The target was a WXG100 family type VII secretion target from Streptosporangiaceae.

Target sequence: MVEPMVSNPQYARLKELLDRTGEAVRQIRQAYLPAVHAMHDGKVWTGPTARDWTADLDRRQRRLLQLAQRAITAVEQELQRHPREVTAAEADQIRRRLAGRL

Starting binder sequence: VEKSIDKKLLSLIFDSNGSSSGSKFRRYIREMADDFDYVIRAAEKNGSKKAARKLERLLDKAARIIKKFAKIV

Predicted complex (target, then binder):
Amino acid sequence: MVEPMVSNPQYARLKELLDRTGEAVRQIRQAYLPAVHAMHDGKVWTGPTARDWTADLDRRQRRLLQLAQRAITAVEQELQRHPREVTAAEADQIRRRLAGRL
Amino acid sequence: VEKSIDKKLLSLIFDSNGSSSGSKFRRYIREMADDFDYVIRAAEKNGSKKAARKLERLLDKAARIIKKFAKIV
Repeated sequence: MVEPMVSNPQYARLKELLDRTGEAVRQIRQAYLPAVHAMHDGKVWTGPTARDWTADLDRRQRRLLQLAQRAITAVEQELQRHPREVTAAEADQIRRRLAGRL
Repeated sequence: VEKSIDKKLLSLIFDSNGSSSGSKFRRYIREMADDFDYVIRAAEKNGSKKAARKLERLLDKAARIIKKFAKIV
């Protein structure tokens, strides 16, 4: 009879980071849209430079979302390096390491 | 209820021996924070304080979220 496997604490914390990063990106995207729309509608900025600023804000929004996806991908790549489940003995060792004790 | 991921835990949950994923994550979050600061500063420098304040209000929630993440990287 093989010993039962338990949740890997490192995988669980990485999954938590992934979920929180994804939620943050969703909220940032939703907050950014009204600002971009306000610039396009002329509600924030008017005058001879308004088109340049609107275009710059559009580029910054796209860059922000690209960086966000790369951050998500980095967590996903690390997550894939760790098993979802480990033995109880392995889990104890991982918990001690994550608590900063050896 | 589990404790929030802080700077110390973030450094421990990434495998530094065989992966660059931790440094990439930190770089991308810091770049996002820098990008946000650029947008606000550029509006103030090349436009008006009124435009900068309006933009800041519209982006307030996003700014708080990015700053929170930047503190742990």

All structures and effects described here were computed by modelling the complexes, and none was measured.

For the S48A/I66L mutant, expected binding was far weaker than that of the baseline, the best design so far and here the starting binder. Ala48, in a binder loop, rested on the target's Trp45, which serine had only grazed. In helix 3, Leu66 kept isoleucine's contact with target Ile28, although binder Ile65 lost its own. These modest differences did not explain so large a drop.

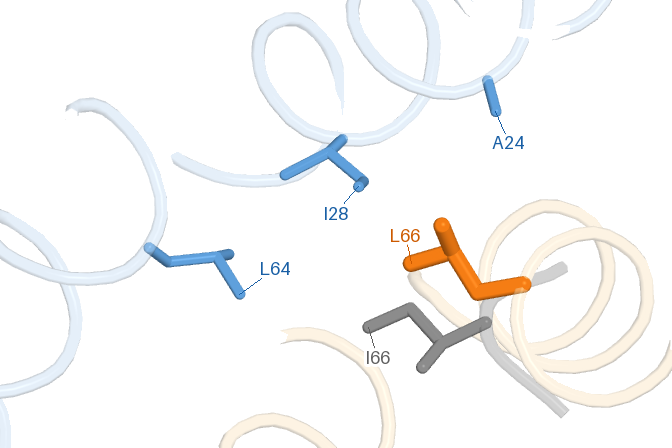
I66L beside target Ala24, Ile28 and Leu64, with the old side chain gray, the new one orange and target residues blue. Here and below, any dashes link polar atoms that lie close in one sampled model; only those that persist from model to model count as bonds in the text.

Versus the baseline, the E2I/F25Q mutant was probably a much weaker binder. Position 2, in the opening loop, had little target contact either way. Phe25 in helix 2, however, had nestled against the target's Leu17, Ala71 and Val75. The binder shifted, leaving Gln25 skimming target Arg63, Leu67 and Arg70, which suggested that a polar amide could not anchor it on that hydrophobic patch.

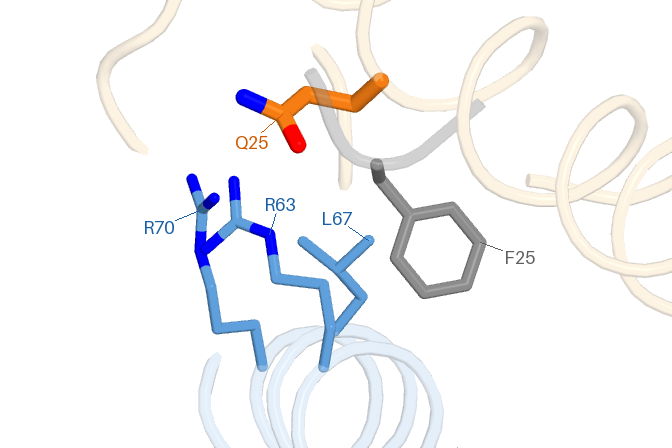
F25Q near target Arg63, Leu67 and Arg70, with the old binder laid onto the new pose.

S21M with F36Y produced much looser predicted binding, and no reliable placement of the binder. Both changes lay in helix 2, where Ser21 had hydrogen-bonded to target Glu78 and Phe36 had touched target Tyr32 and Leu64. Methionine lacked the hydroxyl for that bond, while tyrosine may have pushed one into nonpolar surroundings.

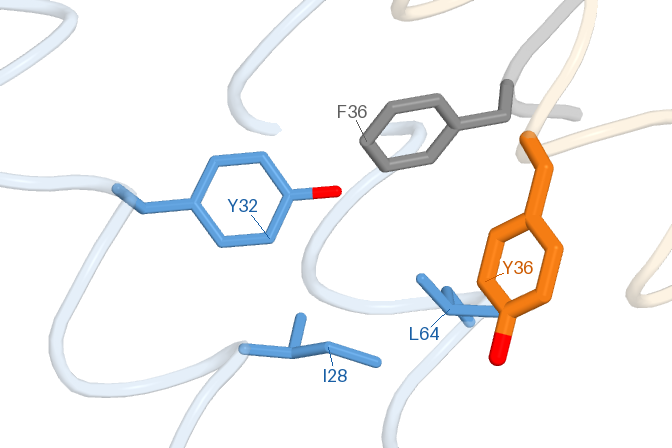
F36Y with target Ile28, Tyr32 and Leu64.

Next to the baseline, the S19D/I65H mutant was predicted to bind far worse, and its position was uncertain. The binder's loop residue Ser19 had hydrogen-bonded to target Glu78, which an aspartate might repel. Ile65 in helix 3 had covered target Ala24, Gln27 and Ile28, a surface probably less suited to polar histidine.

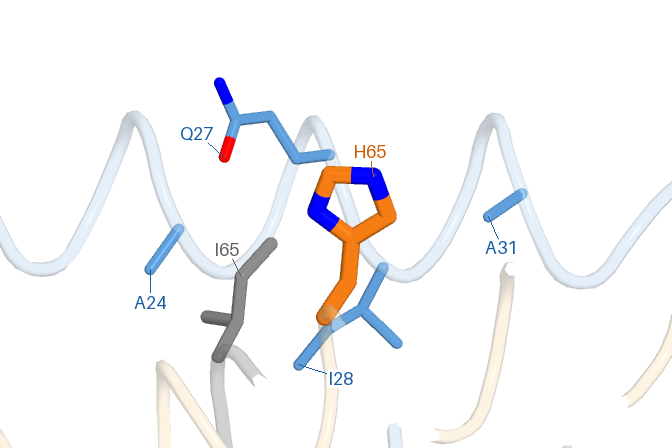
I65H with target Ala24, Gln27, Ile28 and Ala31.

The S21Q/Y28Q pair, both in helix 2, sharply reduced modelled affinity and gave no dependable pose. Glutamine may have been too long to reproduce Ser21's bond to target Glu78, and it lacked the broad ring that Tyr28 had laid against target Arg70 and Ala71.

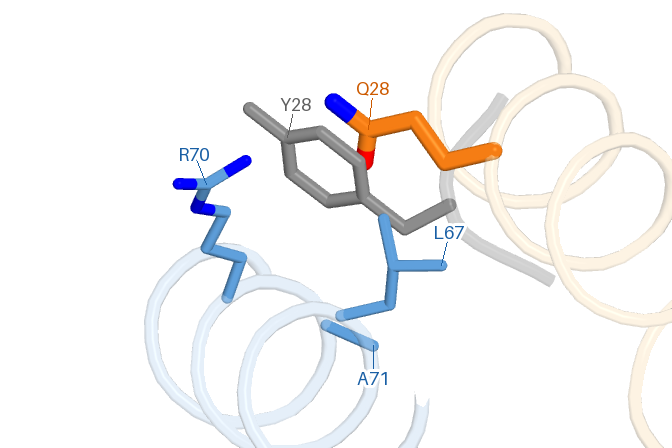
Y28Q near target Leu67, Arg70 and Ala71, with the mutant laid onto the earlier pose.

With L9A and I13E in helix 1, binding would probably have been severely compromised. Leu9 had reached target Leu98, whereas alanine held no lasting contact. Ile13 had sat against target Arg13, Leu14 and Leu17, with a backbone hydrogen bond to Gln10; glutamate only brushed target Gln10 and Glu78. The helix apparently needed hydrophobic bulk at one or both positions.

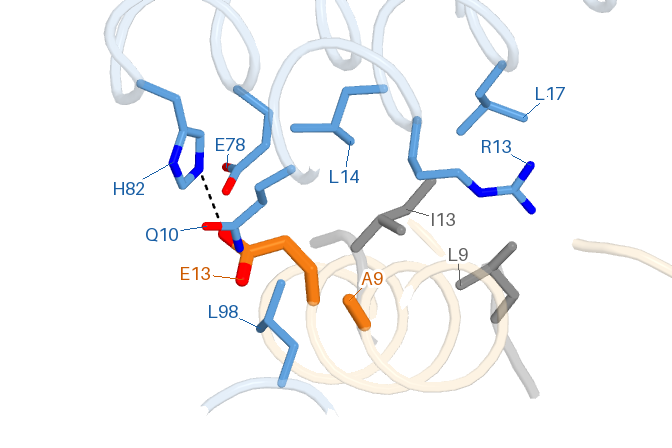
I13E and L9A with target residues including Gln10, Leu14, Leu17 and Leu98.

For the E31S/M32Y mutant, much weaker binding was expected, and no convincing arrangement emerged. In helix 2, Glu31 had formed a salt bridge with target Arg63, and Met32 had fitted among target Leu64, Leu67 and Ala68. Serine removed the charge, and a rigid tyrosine may have fitted poorly where flexible methionine had been.

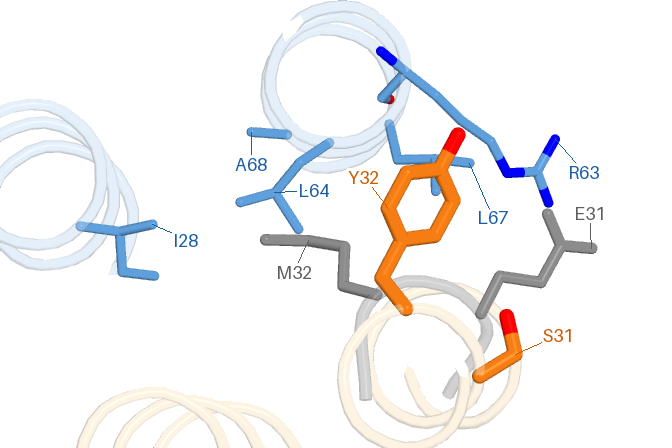
M32Y and E31S near target Arg63, Leu64, Leu67 and Ala68, with the mutant laid onto the earlier pose.

The L12E/A51G mutant was probably a stronger binder than the baseline. Leu12 in helix 1 had leaned on target Leu98; glutamate instead made a salt bridge with target Arg97 and backbone hydrogen bonds involving target Gln10 and Arg97. In helix 3, Gly51 largely gave up alanine's contacts with target Val44 and Trp45, though binder Ala43 now reached Trp45. The charge pairing was a plausible cause, but was not tested alone. Both changes were carried into the new baseline.

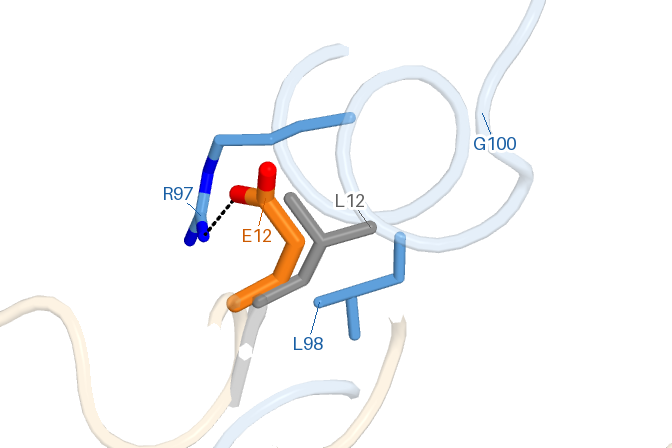
L12E with target Arg97, Leu98 and Gly100.

F14L with Y28F gave roughly equivalent predicted binding, so neither was kept. In helix 1, leucine retained phenylalanine's contacts with target Leu14, Leu17 and Glu78 but lost Val75. In helix 2, Phe28 still lay on target Arg70 and Ala71 and added Leu67, suggesting that the tyrosine hydroxyl was dispensable here.

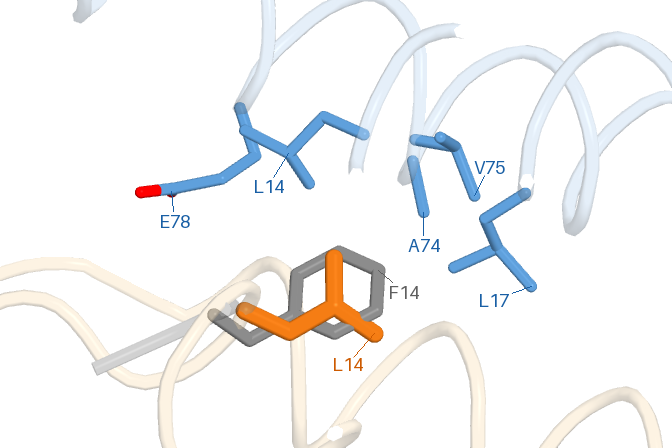
F14L with target Leu14, Leu17, Ala74, Val75 and Glu78.

The Y28F/A42K mutant was predicted to bind worse than the baseline. Phe28 again added target Leu67, while Lys42, further along helix 2, kept alanine's contact with target Trp53 and added Trp45. A charge beside two tryptophans may have been costly, but the contacts offered no clear explanation.

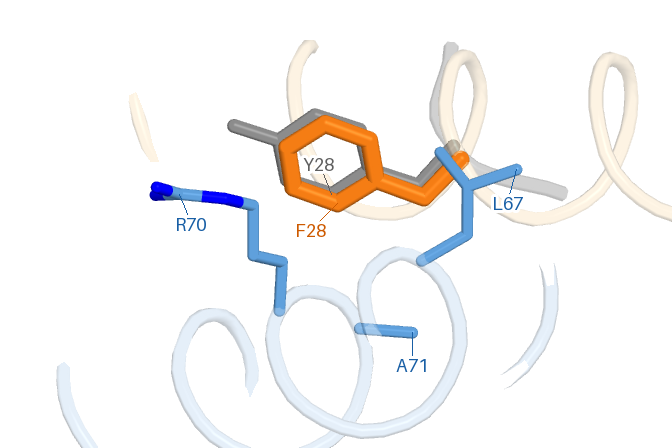
Y28F with target Leu67, Arg70 and Ala71.

F25E with K54R was strongly affinity-reducing in the prediction. Both new residues found salt bridges: Glu25 with target Arg70, and Arg54 in helix 3, where lysine had made scant contact, with target Asp41. Yet the binder moved, and position 25 again left the target's Leu17, Ala71 and Val75. The charge pairs apparently could not replace that hydrophobic anchor.

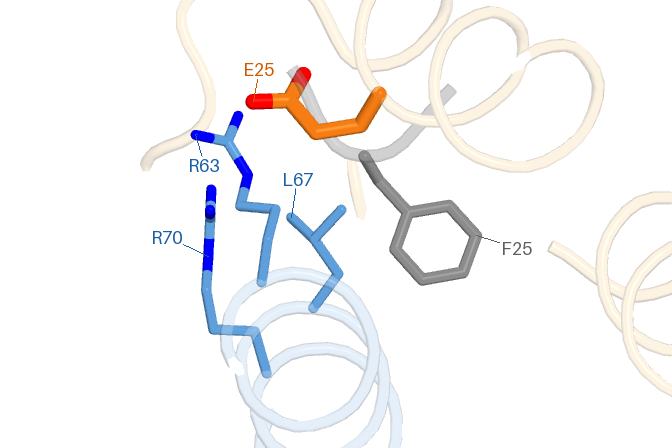
F25E near target Arg63, Leu67 and Arg70, with the old binder laid onto the new pose.

With A42K and F69L, binding would probably have been little altered, and the baseline stood. This time Lys42 touched target Trp53 and formed a salt bridge with Asp56. In helix 3, Leu69 only grazed target Thr21 and Ala24, which phenylalanine had covered. A gain may have offset a loss, or both effects may have been small.

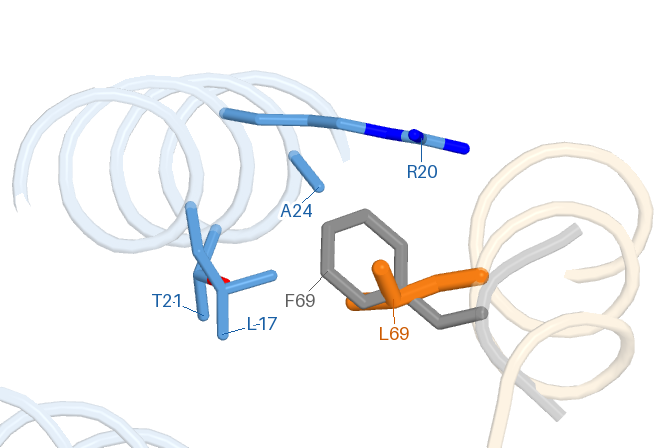
F69L with target Leu17, Arg20, Thr21 and Ala24.

For the S19W/I65A mutant, expected binding fell far below the baseline's. The binder shifted, and bulky Trp19 lay on target Arg70 and Ala71 in place of serine's contacts with Glu78 and Arg81. The shorter Ala65 kept target Gln27 and Ile28 but lost Ala24. Because these positions had again changed together, their effects could not be separated.

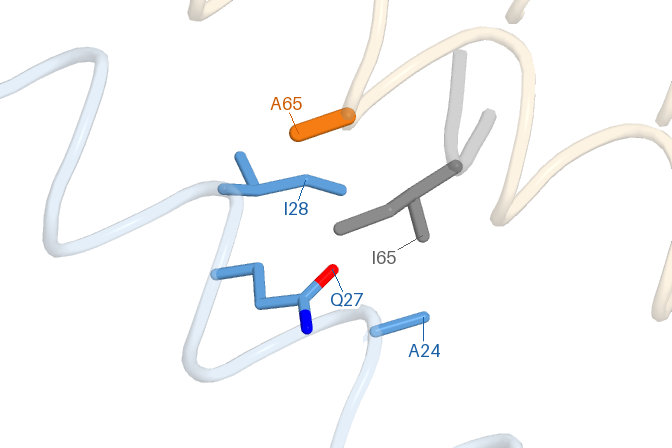
I65A with target Ala24, Gln27 and Ile28.

The A42S/L59H mutant was probably a far weaker binder. Ser42 still touched target Trp53, and His59 in helix 3 retained leucine's neighbours, target Tyr32 and Ala35. With these contacts preserved, the penalty may have come from burying polar groups against largely nonpolar surfaces.

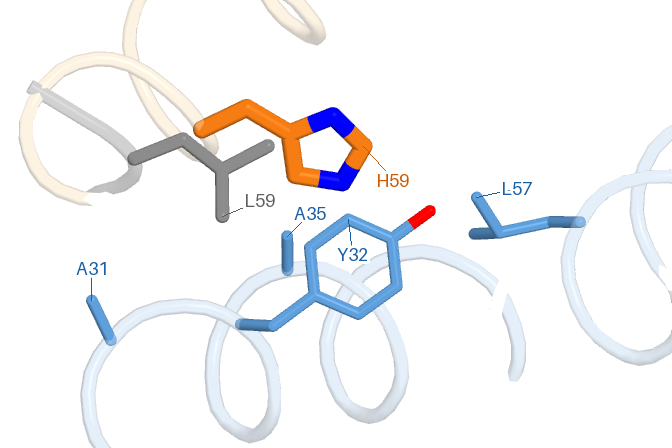
L59H with target Ala31, Tyr32, Ala35 and Leu57.

S48V with L55M produced much looser modelled binding. The binder's loop residue Ser48 had shared a backbone hydrogen bond with target Val44, but valine lost steady contact, perhaps because its branching altered the turn. In helix 3, Met55 kept leucine's contacts with target Ala35 and Met39 and added Trp53, while binder Ala43 parted from target Trp45.

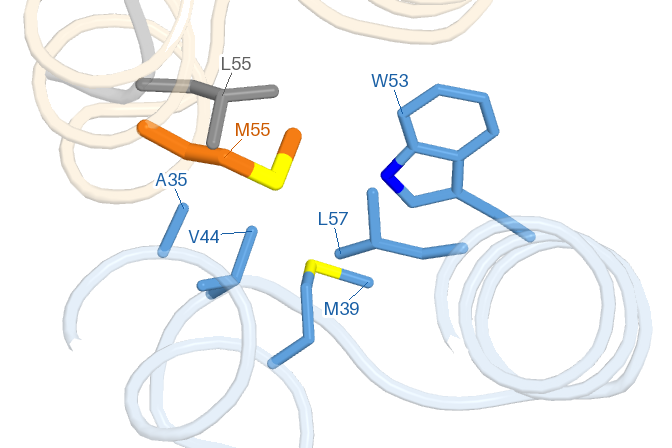
L55M with target Ala35, Met39, Val44, Trp53 and Leu57.

Next to the baseline, the F14L/A62V mutant was predicted to bind better. Binder Leu14 behaved as before, losing only target Val75. In helix 3, Ala62 had touched target Ile28, and the larger valine also reached Tyr32. Since F14L had been neutral alongside Y28F, fuller hydrophobic packing at position 62 was the likelier cause, though it was not isolated. This mutant became the baseline.

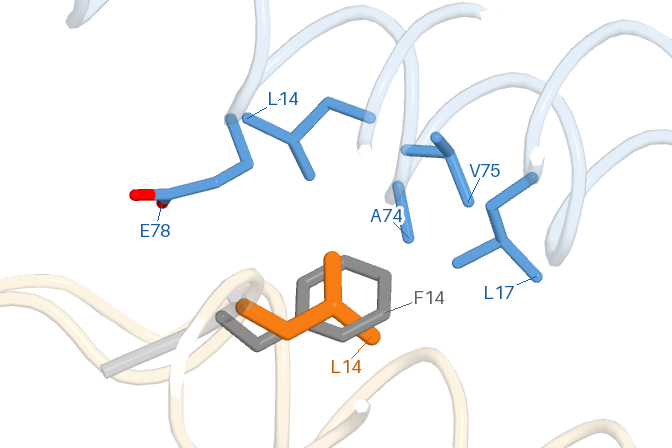
F14L with target Leu14, Leu17, Ala74, Val75 and Glu78.

L10T with V39L greatly reduced computed affinity. Leu39 in helix 2 kept valine's contact with target Arg60, but in helix 1 the smaller, polar Thr10 scarcely reached target Leu17, on which leucine had rested. Binder Lys3 and Glu12 also lost backbone hydrogen bonds to the target, suggesting a loosened N-terminal segment.

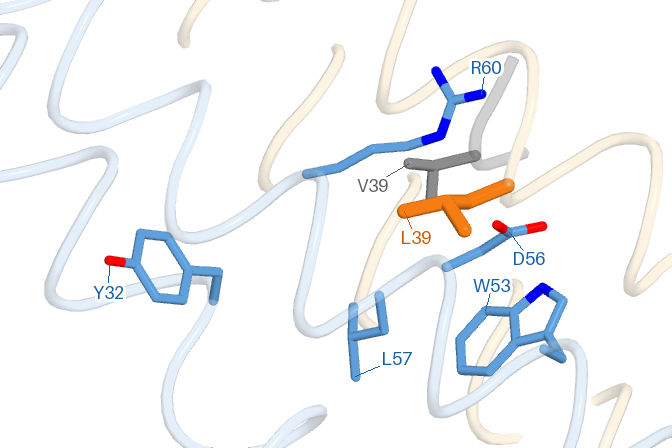
V39L with target Tyr32, Trp53, Asp56, Leu57 and Arg60.

With D6E and F25Y, binding would probably have been badly impaired. In the opening loop, where aspartate had made no stable contact, Glu6 paired with target Arg13 but approached the like-charged Glu16; binder Lys3 and Ile5 lost target contacts. Tyr25 kept phenylalanine's partners and hydrogen-bonded to target Thr21. Either the disturbed loop or a hydroxyl in the hydrophobic patch could have been responsible.

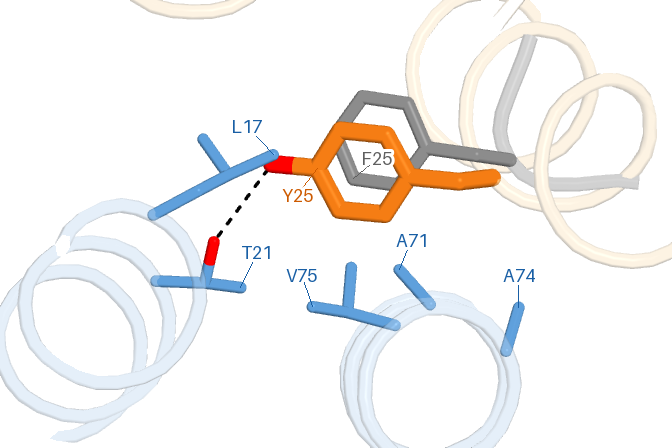
F25Y with target Leu17, Thr21, Ala71, Ala74 and Val75.

For the N17S/I72L mutant, expected binding was on par with the baseline's, and neither change was adopted. Loop position 17 traded a backbone hydrogen bond with target Arg81 for a bond to Glu78, while binder Ser16 exchanged bonds to target Glu78 and His82 for one to Gln10. These trades seemingly balanced. Position 72, in helix 3, made no persistent target contact with either side chain.

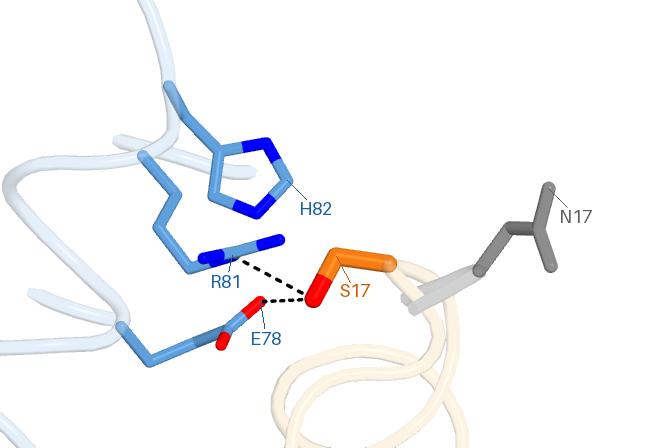
N17S with target Glu78, Arg81 and His82.

The best design overall carried L12E, F14L, A51G and A62V. It had a confidently modelled interface and was predicted to bind better than the starting binder.

Final binder sequence: VEKSIDKKLLSEILDSNGSSSGSKFRRYIREMADDFDYVIRAAEKNGSKKGARKLERLLDKVARIIKKFAKIV

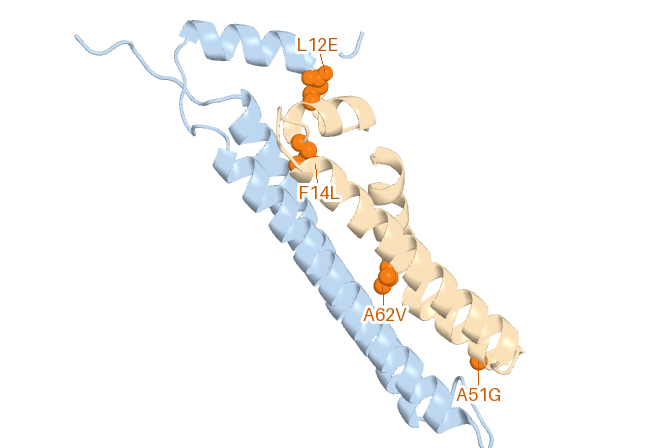
The final complex, with the target pale blue, the binder pale orange and side chains differing from the start as orange spheres.

Although the paired changes left individual contributions uncertain, the predictions favored an extended hydrophobic face. On the binder, this meant phenylalanine at 25 against target Leu17, Ala71 and Val75, aliphatic residues at 9, 10 and 13, and leucine or phenylalanine at 14. It continued through an aromatic ring at 28 and methionine at 32 to the binder's Leu59, Val62 and Ile65, which covered the target from Ala24 to Ala35.

Around that face, the predictions favored acidic binder residues at 12, 31 and 35, opposite target Arg97, Arg63 and Arg60, and small hydrogen-bonding serines at 19 and 21 beside target Glu78. They argued against polar replacements at binder positions 10, 13, 25, 59 and 65, larger residues at 19 and 21, and new salt bridges gained at the expense of hydrophobic packing.